# Mutating an antibody against a RelE/ParE family toxin

Our target is a type II toxin-antitoxin system RelE/ParE family toxin: MQLRYSRYVRSDLDTIWDTIAPHGVFTADAWLDKIEARFAQLLQFPYSAPIHSEIAANARALVVERWLVIYSVTSDSVDIIRVVDGARDLSRLDLPTD

We start from this antibody Fv, its heavy chain (HC) and light chain (LC) each numbered sequentially: VH: EVQLVESGGGLVQPGGSLRLSCAASGFFLNMHIIHWVRQAPGKGLEWVASIIADDDYTSYADSVKGRFTISADTSKNTAYLQMNSLRAEDTAVYYCARERFYGRSWALTYWGQGTLVTVSS VL: DIQMTQSPSSLSASVGDRVTITCRASQSIDDNLAWYQQKPGKAPKLLIYSASVLQSGVPSRFSGSRSGTDFTLTISSLQPEDFATYYCQQWDDSSGLKATFGQGTKVEIK

Predicted starting complex, target first:
Amino acid sequence: MQLRYSRYVRSDLDTIWDTIAPHGVFTADAWLDKIEARFAQLLQFPYSAPIHSEIAANARALVVERWLVIYSVTSDSVDIIRVVDGARDLSRLDLPTD
Amino acid sequence: EVQLVESGGGLVQPGGSLRLSCAASGFFLNMHIIHWVRQAPGKGLEWVASIIADDDYTSYADSVKGRFTISADTSKNTAYLQMNSLRAEDTAVYYCARERFYGRSWALTYWGQGTLVTVSS
Amino acid sequence: DIQMTQSPSSLSASVGDRVTITCRASQSIDDNLAWYQQKPGKAPKLLIYSASVLQSGVPSRFSGSRSGTDFTLTISSLQPEDFATYYCQQWDDSSGLKATFGQGTKVEIK
Repeated sequence: MQLRYSRYVRSDLDTIWDTIAPHGVFTADAWLDKIEARFAQLLQFPYSAPIHSEIAANARALVVERWLVIYSVTSDSVDIIRVVDGARDLSRLDLPTD
Repeated sequence: EVQLVESGGGLVQPGGSLRLSCAASGFFLNMHIIHWVRQAPGKGLEWVASIIADDDYTSYADSVKGRFTISADTSKNTAYLQMNSLRAEDTAVYYCARERFYGRSWALTYWGQGTLVTVSS
Repeated sequence: DIQMTQSPSSLSASVGDRVTITCRASQSIDDNLAWYQQKPGKAPKLLIYSASVLQSGVPSRFSGSRSGTDFTLTISSLQPEDFATYYCQQWDDSSGLKATFGQGTKVEIK
């Protein structure tokens, strides 16, 4: 089982860092570490978060405090699709075409 | 727990080759940069090469360009340094170190314990 | 490439002393500078990143600052475990791929 990232994920994580860093660079880095650790948990328990078919077919969303990790599971991978603010209108998210 | 473990060091004659490995655990190479940094006996730290594991994008110090090749195999969570045409001045302890590819706080936060390469006749 | 000039190359100090180590960059590098501590036979350890941000688990007696292209590591009250060699390190590009280390400063007991 492999971990994969959409083309949006680096930019999403940079946005999170930019949002937190004015309150403390160390705090921003700590949150990114926490989010990354949750990706590892998804490899262990890929079906642990509920399905959110309103986002996309087979999409799941894991809550990490104020953020959502949107992902899907294939036969050999956990695909991290987006990492976004949980208050955001999920119907307007850009998603990878694949 | 994040760990990096180097291997593949040893004694080699000038002009010879070695391949170093950097096995990573506790994190995934996919979203990270791996650096090789060396230290000759009694000398300071010298950056050697780096790779963005997910993109196979690489950078090299001028002293090793054309002789050394950095690579990564994300399926094995391991980075490599292929060292060819070795010279006496390549004698050093070789460290691998990790940098996060996202966020804007660039630092070599985790280091391995190093592997010794000795190039002598 | 950007050159880093680290000074002094060595210093002798007593426990309790205030110690200052300086790195000068040949060009502007903003806050893209880190400080590392290395003890004999061990790998380097990150102390300070982004010029002034203390790494987790590093004692508060360590601090970093920048004035233009001059960067300073300060140990406010030297402890026995602080006798080590210290390196500054910067990145030459915005992607964090190309790095340059200072020559090192050995801090010895007086």

Every structure and binding outcome here is computed, not measured.

## HC Gly103→Asn and LC Tyr49→Met

We begin with a mutation in each chain. The HC Gly103 backbone hydrogen-bonds to target Asp14, while LC Tyr49 touches and hydrogen-bonds to target Asp29. This variant's predicted affinity sinks far below that of the start, our running best. No reliable pose emerges, so we cannot say which mutation is responsible.

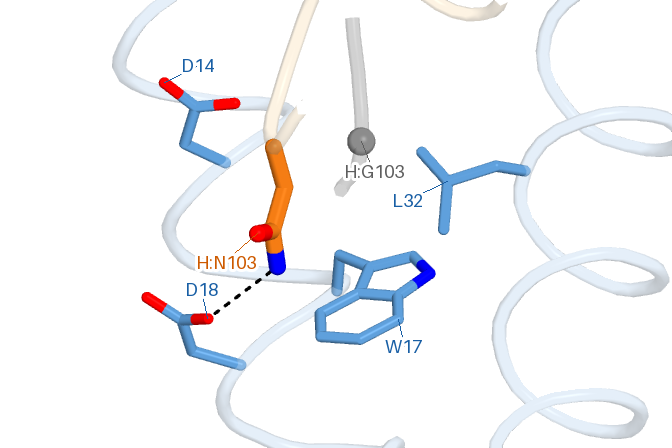
HC Gly103→Asn, with the old residue gray, the new orange, and target Asp14, Trp17, Asp18 and Leu32 blue. These views use one predicted model apiece and draw its polar contacts as dashes; the text follows the consensus of the predictions, so the two can differ.

## HC Arg104→Val and Ser105→Ile

HC Arg104 lies against target Asp14 and Trp17 and salt-bridges to Asp18; HC Ser105 hydrogen-bonds to target Trp17 and Asp29. The variant is predicted to bind much less strongly. It cannot be placed confidently, perhaps because hydrocarbon side chains cannot replace those polar links.

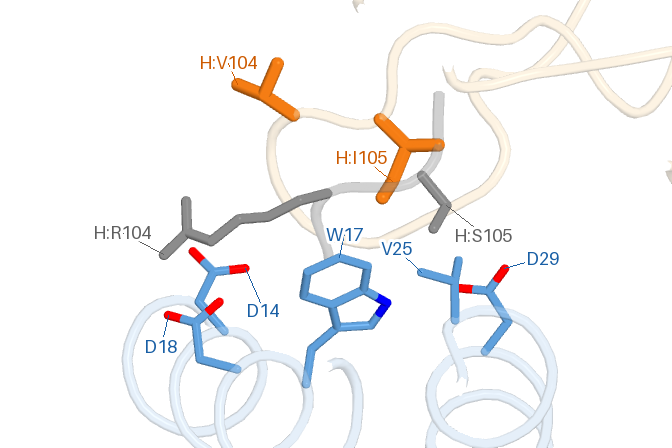
HC Arg104→Val and Ser105→Ile near target Trp17, Asp18 and Asp29.

## HC Gly103→His and Ser105→Phe

Now rings replace two small residues that hydrogen-bond to target Asp14, Trp17 and Asp29. What this does, basically, is sharply reduce predicted binding. Crowding is plausible, though we have no trustworthy pose to check.

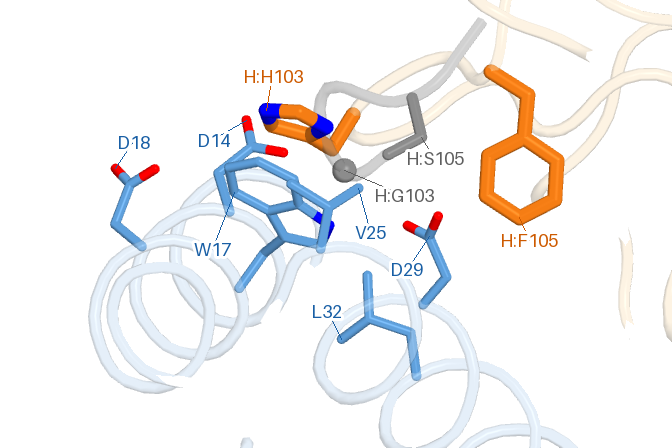
HC Gly103→His and Ser105→Phe near target Asp14, Trp17 and Asp29.

## HC Asn30→Phe, His32→Tyr and Ala53→Pro

HC Asn30 touches target Tyr5 and hydrogen-bonds to the Leu3 backbone. HC His32 hydrogen-bonds to target Glu36, and HC Ala53 has no steady partner. Predicted affinity rises above the running best, so we carry all three forward.

The pose shifts. HC Phe30 nestles among target Tyr5, Val9, Arg10 and Leu13, and the backbones of HC Phe30 and Pro53 hydrogen-bond to that arginine. HC Tyr32 keeps the bond to target Glu36 and adds packing, while HC Phe28 gains target Glu36 and Phe39. Burying more nonpolar surface probably helps, but the credit belongs to the trio.

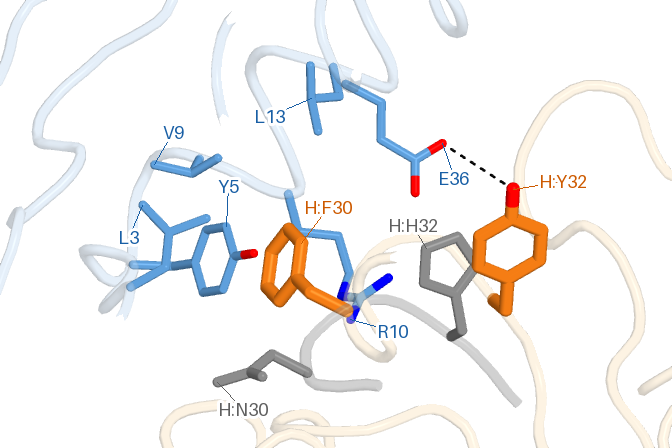
HC Asn30→Phe and His32→Tyr near target Tyr5, Arg10 and Glu36.

## HC Phe27→Asn

HC Phe27 only grazes target Glu36. The variant is predicted to bind far less strongly than the running best, with no dependable pose. So faint a contact doesn't explain that; perhaps the ring supports its own loop.

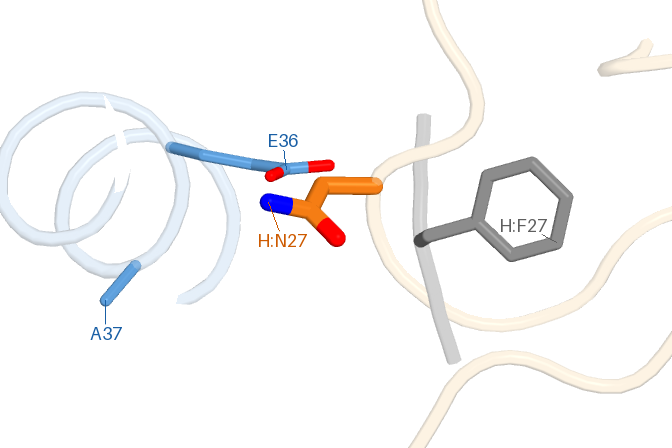
HC Phe27→Asn overlaid on the earlier pose, near target Glu36 and Ala37.

## HC Phe28→Glu, Phe30→Tyr and Tyr32→Phe

HC Phe28 sits among target Leu3, Glu36, Phe39, Ala40 and Leu43. HC Phe30 covers the patch around target Tyr5, and HC Tyr32 hydrogen-bonds to target Glu36. Together, the mutations cut predicted binding drastically and leave the pose uncertain. A charge in a greasy patch and a lost hydrogen bond are both suspects.

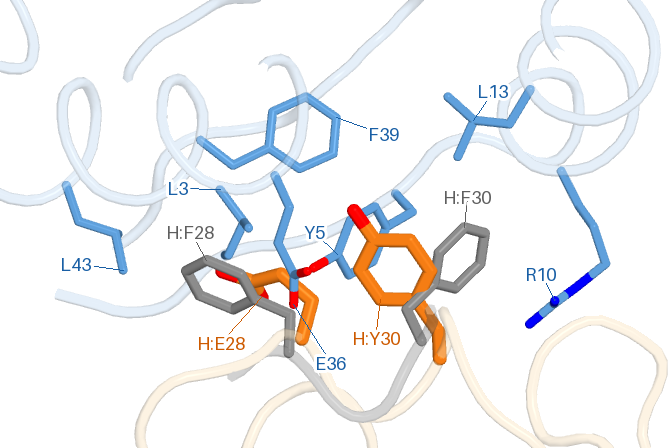
HC Phe28→Glu and Phe30→Tyr overlaid on the earlier pose, near target Leu3, Tyr5 and Phe39.

## HC Tyr102→Arg

HC Tyr102 contacts target Leu13, Asp14, Trp17 and Leu32 and hydrogen-bonds to the Arg10 backbone. Predicted affinity climbs, and this variant becomes the running best.

The new arginine keeps only target Leu32. HC Phe101 moves from target Arg10 to Phe26 and Asp29, and two salt bridges disappear elsewhere. The contacts don't readily explain the gain, though positive charge may suit this acidic neighborhood.

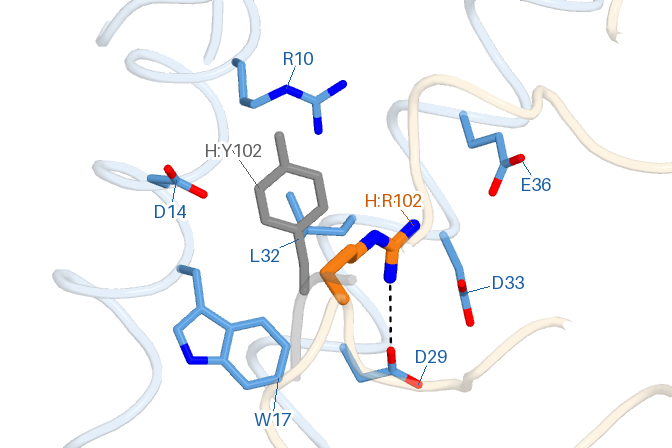
HC Tyr102→Arg near target Asp14, Asp29, Leu32 and Asp33.

## HC Phe27→Asn, revisited

With HC Arg102 in place, HC Phe27 still just brushes target Glu36. The asparagine variant is again predicted to bind much less strongly, without a credible pose. The repeat supports a structural role for this ring.

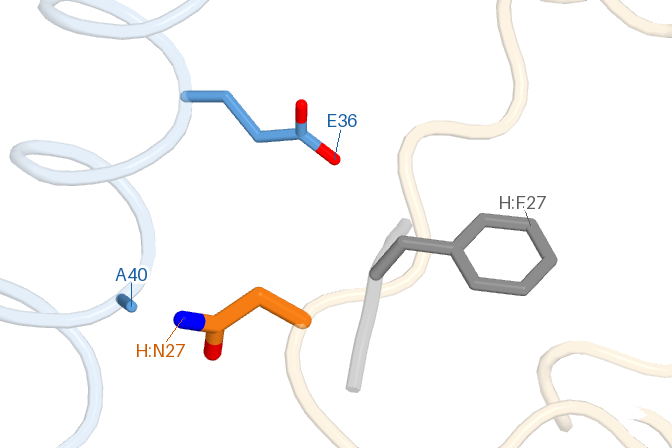
HC Phe27→Asn overlaid on the earlier pose, near target Glu36 and Ala40.

## HC Leu29→Ile and Ser105→Arg

In the running best, neither old residue touches the target consistently. What this pair does is boost predicted binding, and we keep both.

HC Ile29 makes no lasting contact, but HC Arg105 salt-bridges to target Asp29. HC Arg100 regains its bridge to target Asp33, and HC Arg102 hydrogen-bonds to the target's Arg10 backbone. Charge pairing is a likely reason, although neither mutation is tested alone.

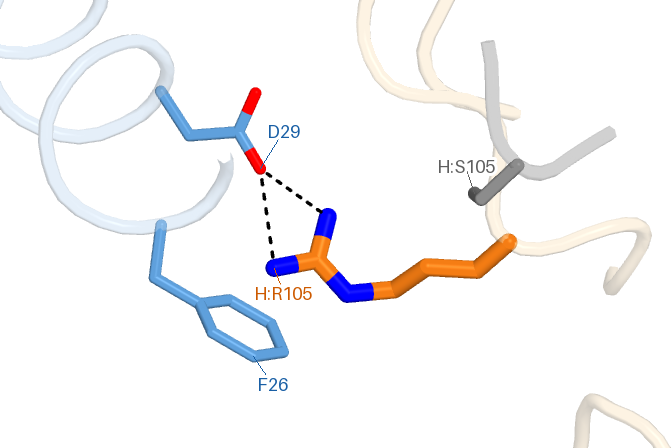
HC Ser105→Arg near target Phe26 and Asp29.

## HC Tyr32→Gln and LC Tyr49→Leu

HC Tyr32 leans on and hydrogen-bonds to target Glu36; LC Tyr49 now skims target Phe26. Predicted affinity falls far below the running best.

HC Gln32 preserves the hydrogen bond and LC Leu49 rests against target Phe26, but the pose shifts and HC Phe28 and Phe30 lose contacts. The HC Tyr32 ring may help position its neighbors.

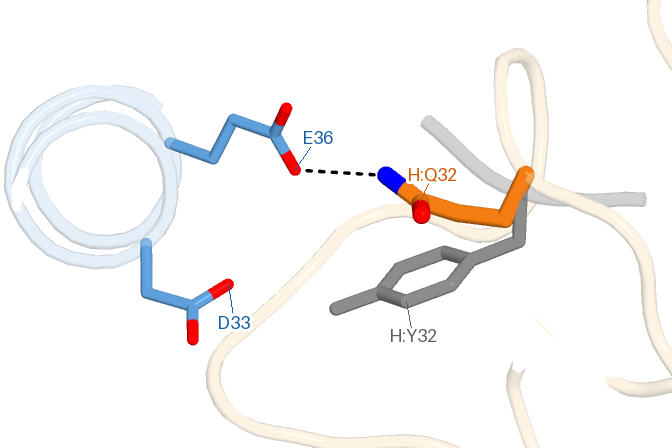
HC Tyr32→Gln near target Asp33 and Glu36.

## HC Phe30→Leu and Arg100→Tyr

HC Phe30 covers target Tyr5, Val9 and Arg10; HC Arg100 touches target Asp29 and pairs with Asp33. Modelled binding is much weaker, with no convincing pose. Reduced packing, the missing charge or both could be responsible.

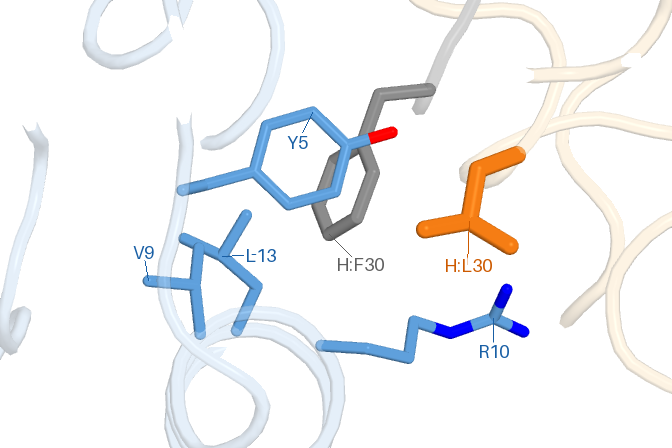
HC Phe30→Leu near target Tyr5, Val9 and Arg10.

## HC Phe30→Glu and Arg102→Lys

HC Phe30 occupies that same patch. HC Arg102 by now salt-bridges to target Asp14 and touches Leu13, Trp17 and Leu32. These mutations greatly reduce predicted binding, and the pose is unresolved. Lysine keeps the charge, so we might suspect the glutamate, but their effects aren't separated.

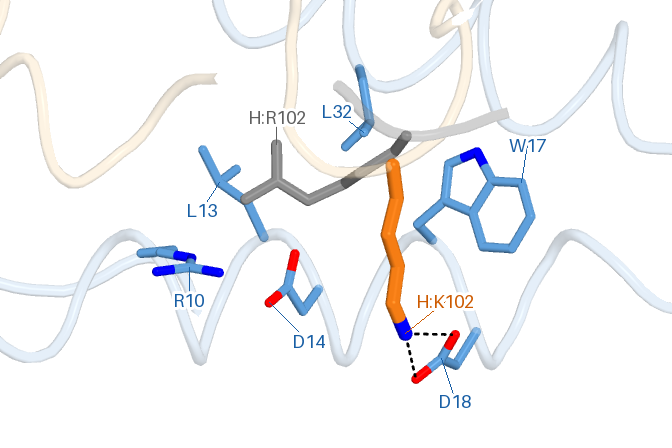
HC Arg102→Lys near target Arg10, Asp14 and Trp17.

## HC Phe27→Thr, Asp55→Tyr and Gly103→Ile

All three old residues make glancing contacts: HC Phe27 with target Glu36, HC Asp55 with target Arg10, and HC Gly103 with target Trp17, Val25 and Asp29. Predicted affinity drops below the running best, though less steeply than in the earlier losses.

HC Thr27 hydrogen-bonds to target Glu36, while HC Tyr55 and Ile103 press against target Arg10 and Trp17, respectively. But HC Arg102 loses target Arg10 and Leu13, which may outweigh those gains.

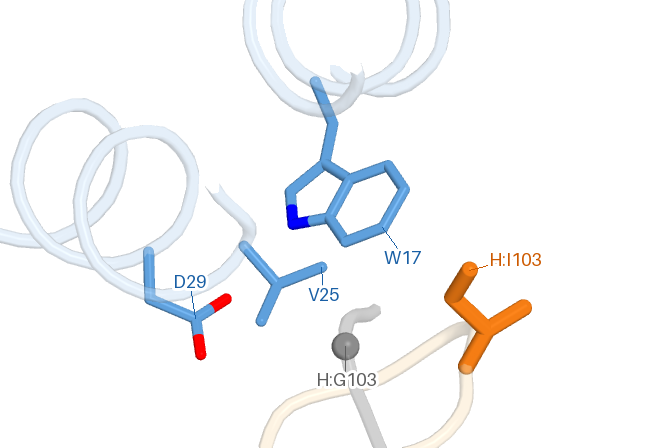
HC Gly103→Ile near target Trp17, Val25 and Asp29.

## HC Phe28→Asp

Recall that HC Phe28 lies against target Leu3, Glu36, Phe39, Ala40 and Leu43. This variant is predicted to bind far less strongly and cannot be placed reliably. A short carboxylate probably suits neither the nonpolar patch nor the acid beside it.

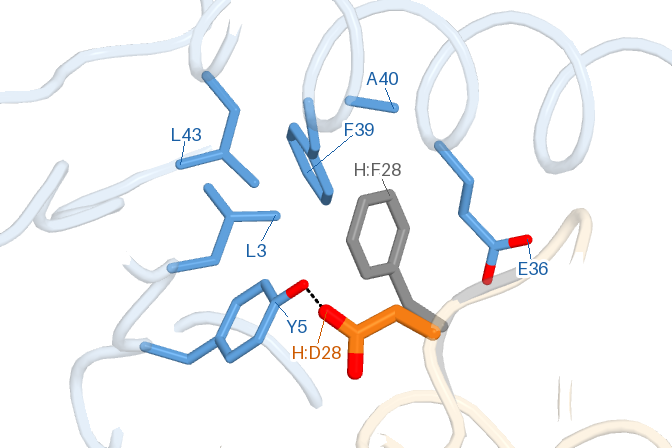
HC Phe28→Asp near target Leu3, Glu36, Phe39 and Leu43.

## HC Phe27→Tyr and Arg100→Leu

HC Phe27 scarcely reaches target Glu36, while HC Arg100 engages target Asp29 and Asp33. Basically, this pair slashes predicted binding.

HC Tyr27 stays peripheral, HC Leu100 finds no steady partner, and HC Tyr32 lets go of target Glu36. The lost salt bridge plausibly contributes, but so might the added hydroxyl.

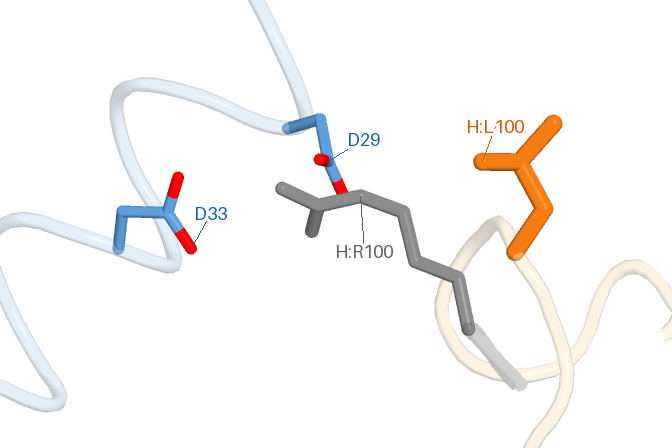
HC Arg100→Leu near target Asp29 and Asp33.

## HC Phe28→Ile, Tyr32→Met and Pro53→Asn

HC Phe28 fills its nonpolar patch, HC Tyr32 hydrogen-bonds to target Glu36, and the HC Pro53 backbone bonds to target Arg10. Computed affinity lands far below the running best.

HC Ile28 reaches target Tyr5, Glu36 and Phe39 but misses Leu3, Ala40 and Leu43. HC Met32 and Asn53 lose their predecessors' hydrogen bonds. These losses probably add up.

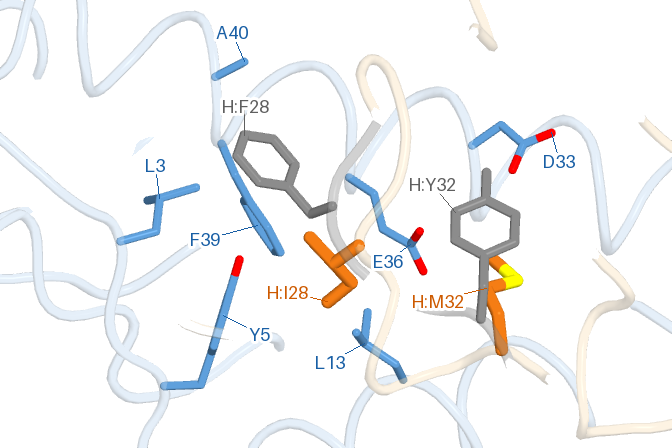
HC Phe28→Ile and Tyr32→Met near target Tyr5, Glu36 and Phe39.

## HC Phe30→Trp

Here we enlarge the ring that touches target Tyr5, Val9 and Arg10. The variant is predicted to bind much less strongly, with no secure pose. Tryptophan may simply be too bulky.

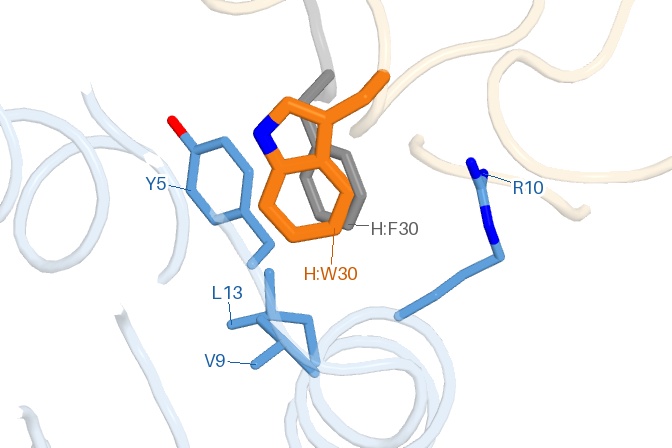
HC Phe30→Trp near target Tyr5, Val9, Arg10 and Leu13.

## What this target wants

Our overall best carries HC Leu29→Ile, Asn30→Phe, His32→Tyr, Ala53→Pro, Tyr102→Arg and Ser105→Arg. Its interface is confidently modelled, and its predicted binding far exceeds the start's.

Here is its sequence: VH: EVQLVESGGGLVQPGGSLRLSCAASGFFIFMYIIHWVRQAPGKGLEWVASIIPDDDYTSYADSVKGRFTISADTSKNTAYLQMNSLRAEDTAVYYCARERFRGRRWALTYWGQGTLVTVSS VL: DIQMTQSPSSLSASVGDRVTITCRASQSIDDNLAWYQQKPGKAPKLLIYSASVLQSGVPSRFSGSRSGTDFTLTISSLQPEDFATYYCQQWDDSSGLKATFGQGTKVEIK

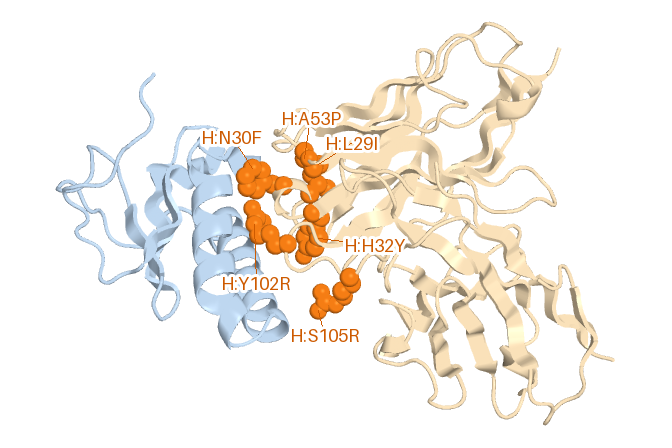
The final complex, with the target pale blue, the binder pale orange and mutated side chains as orange spheres.

The predictions favor an aromatic first HC loop: Phe28 on the target's Leu3, Phe39 and Leu43 patch, Phe30 against target Tyr5, Val9 and Arg10, and Tyr32 bonded to target Glu36. In the second loop, the HC Pro53 backbone holds target Arg10. In the third, they favor positive charge, with HC Arg100, Arg102 and Arg105 meeting target Asp33, Asp14 and Asp29, respectively.

They argue against an acid at HC position 28, tryptophan at 30 and asparagine at 27, even though HC Phe27 hardly meets the target. More tentatively, since these mutations always come with others, they disfavor enlarging HC Gly103, replacing HC Tyr32 or LC Tyr49, and removing the charge of HC Arg100.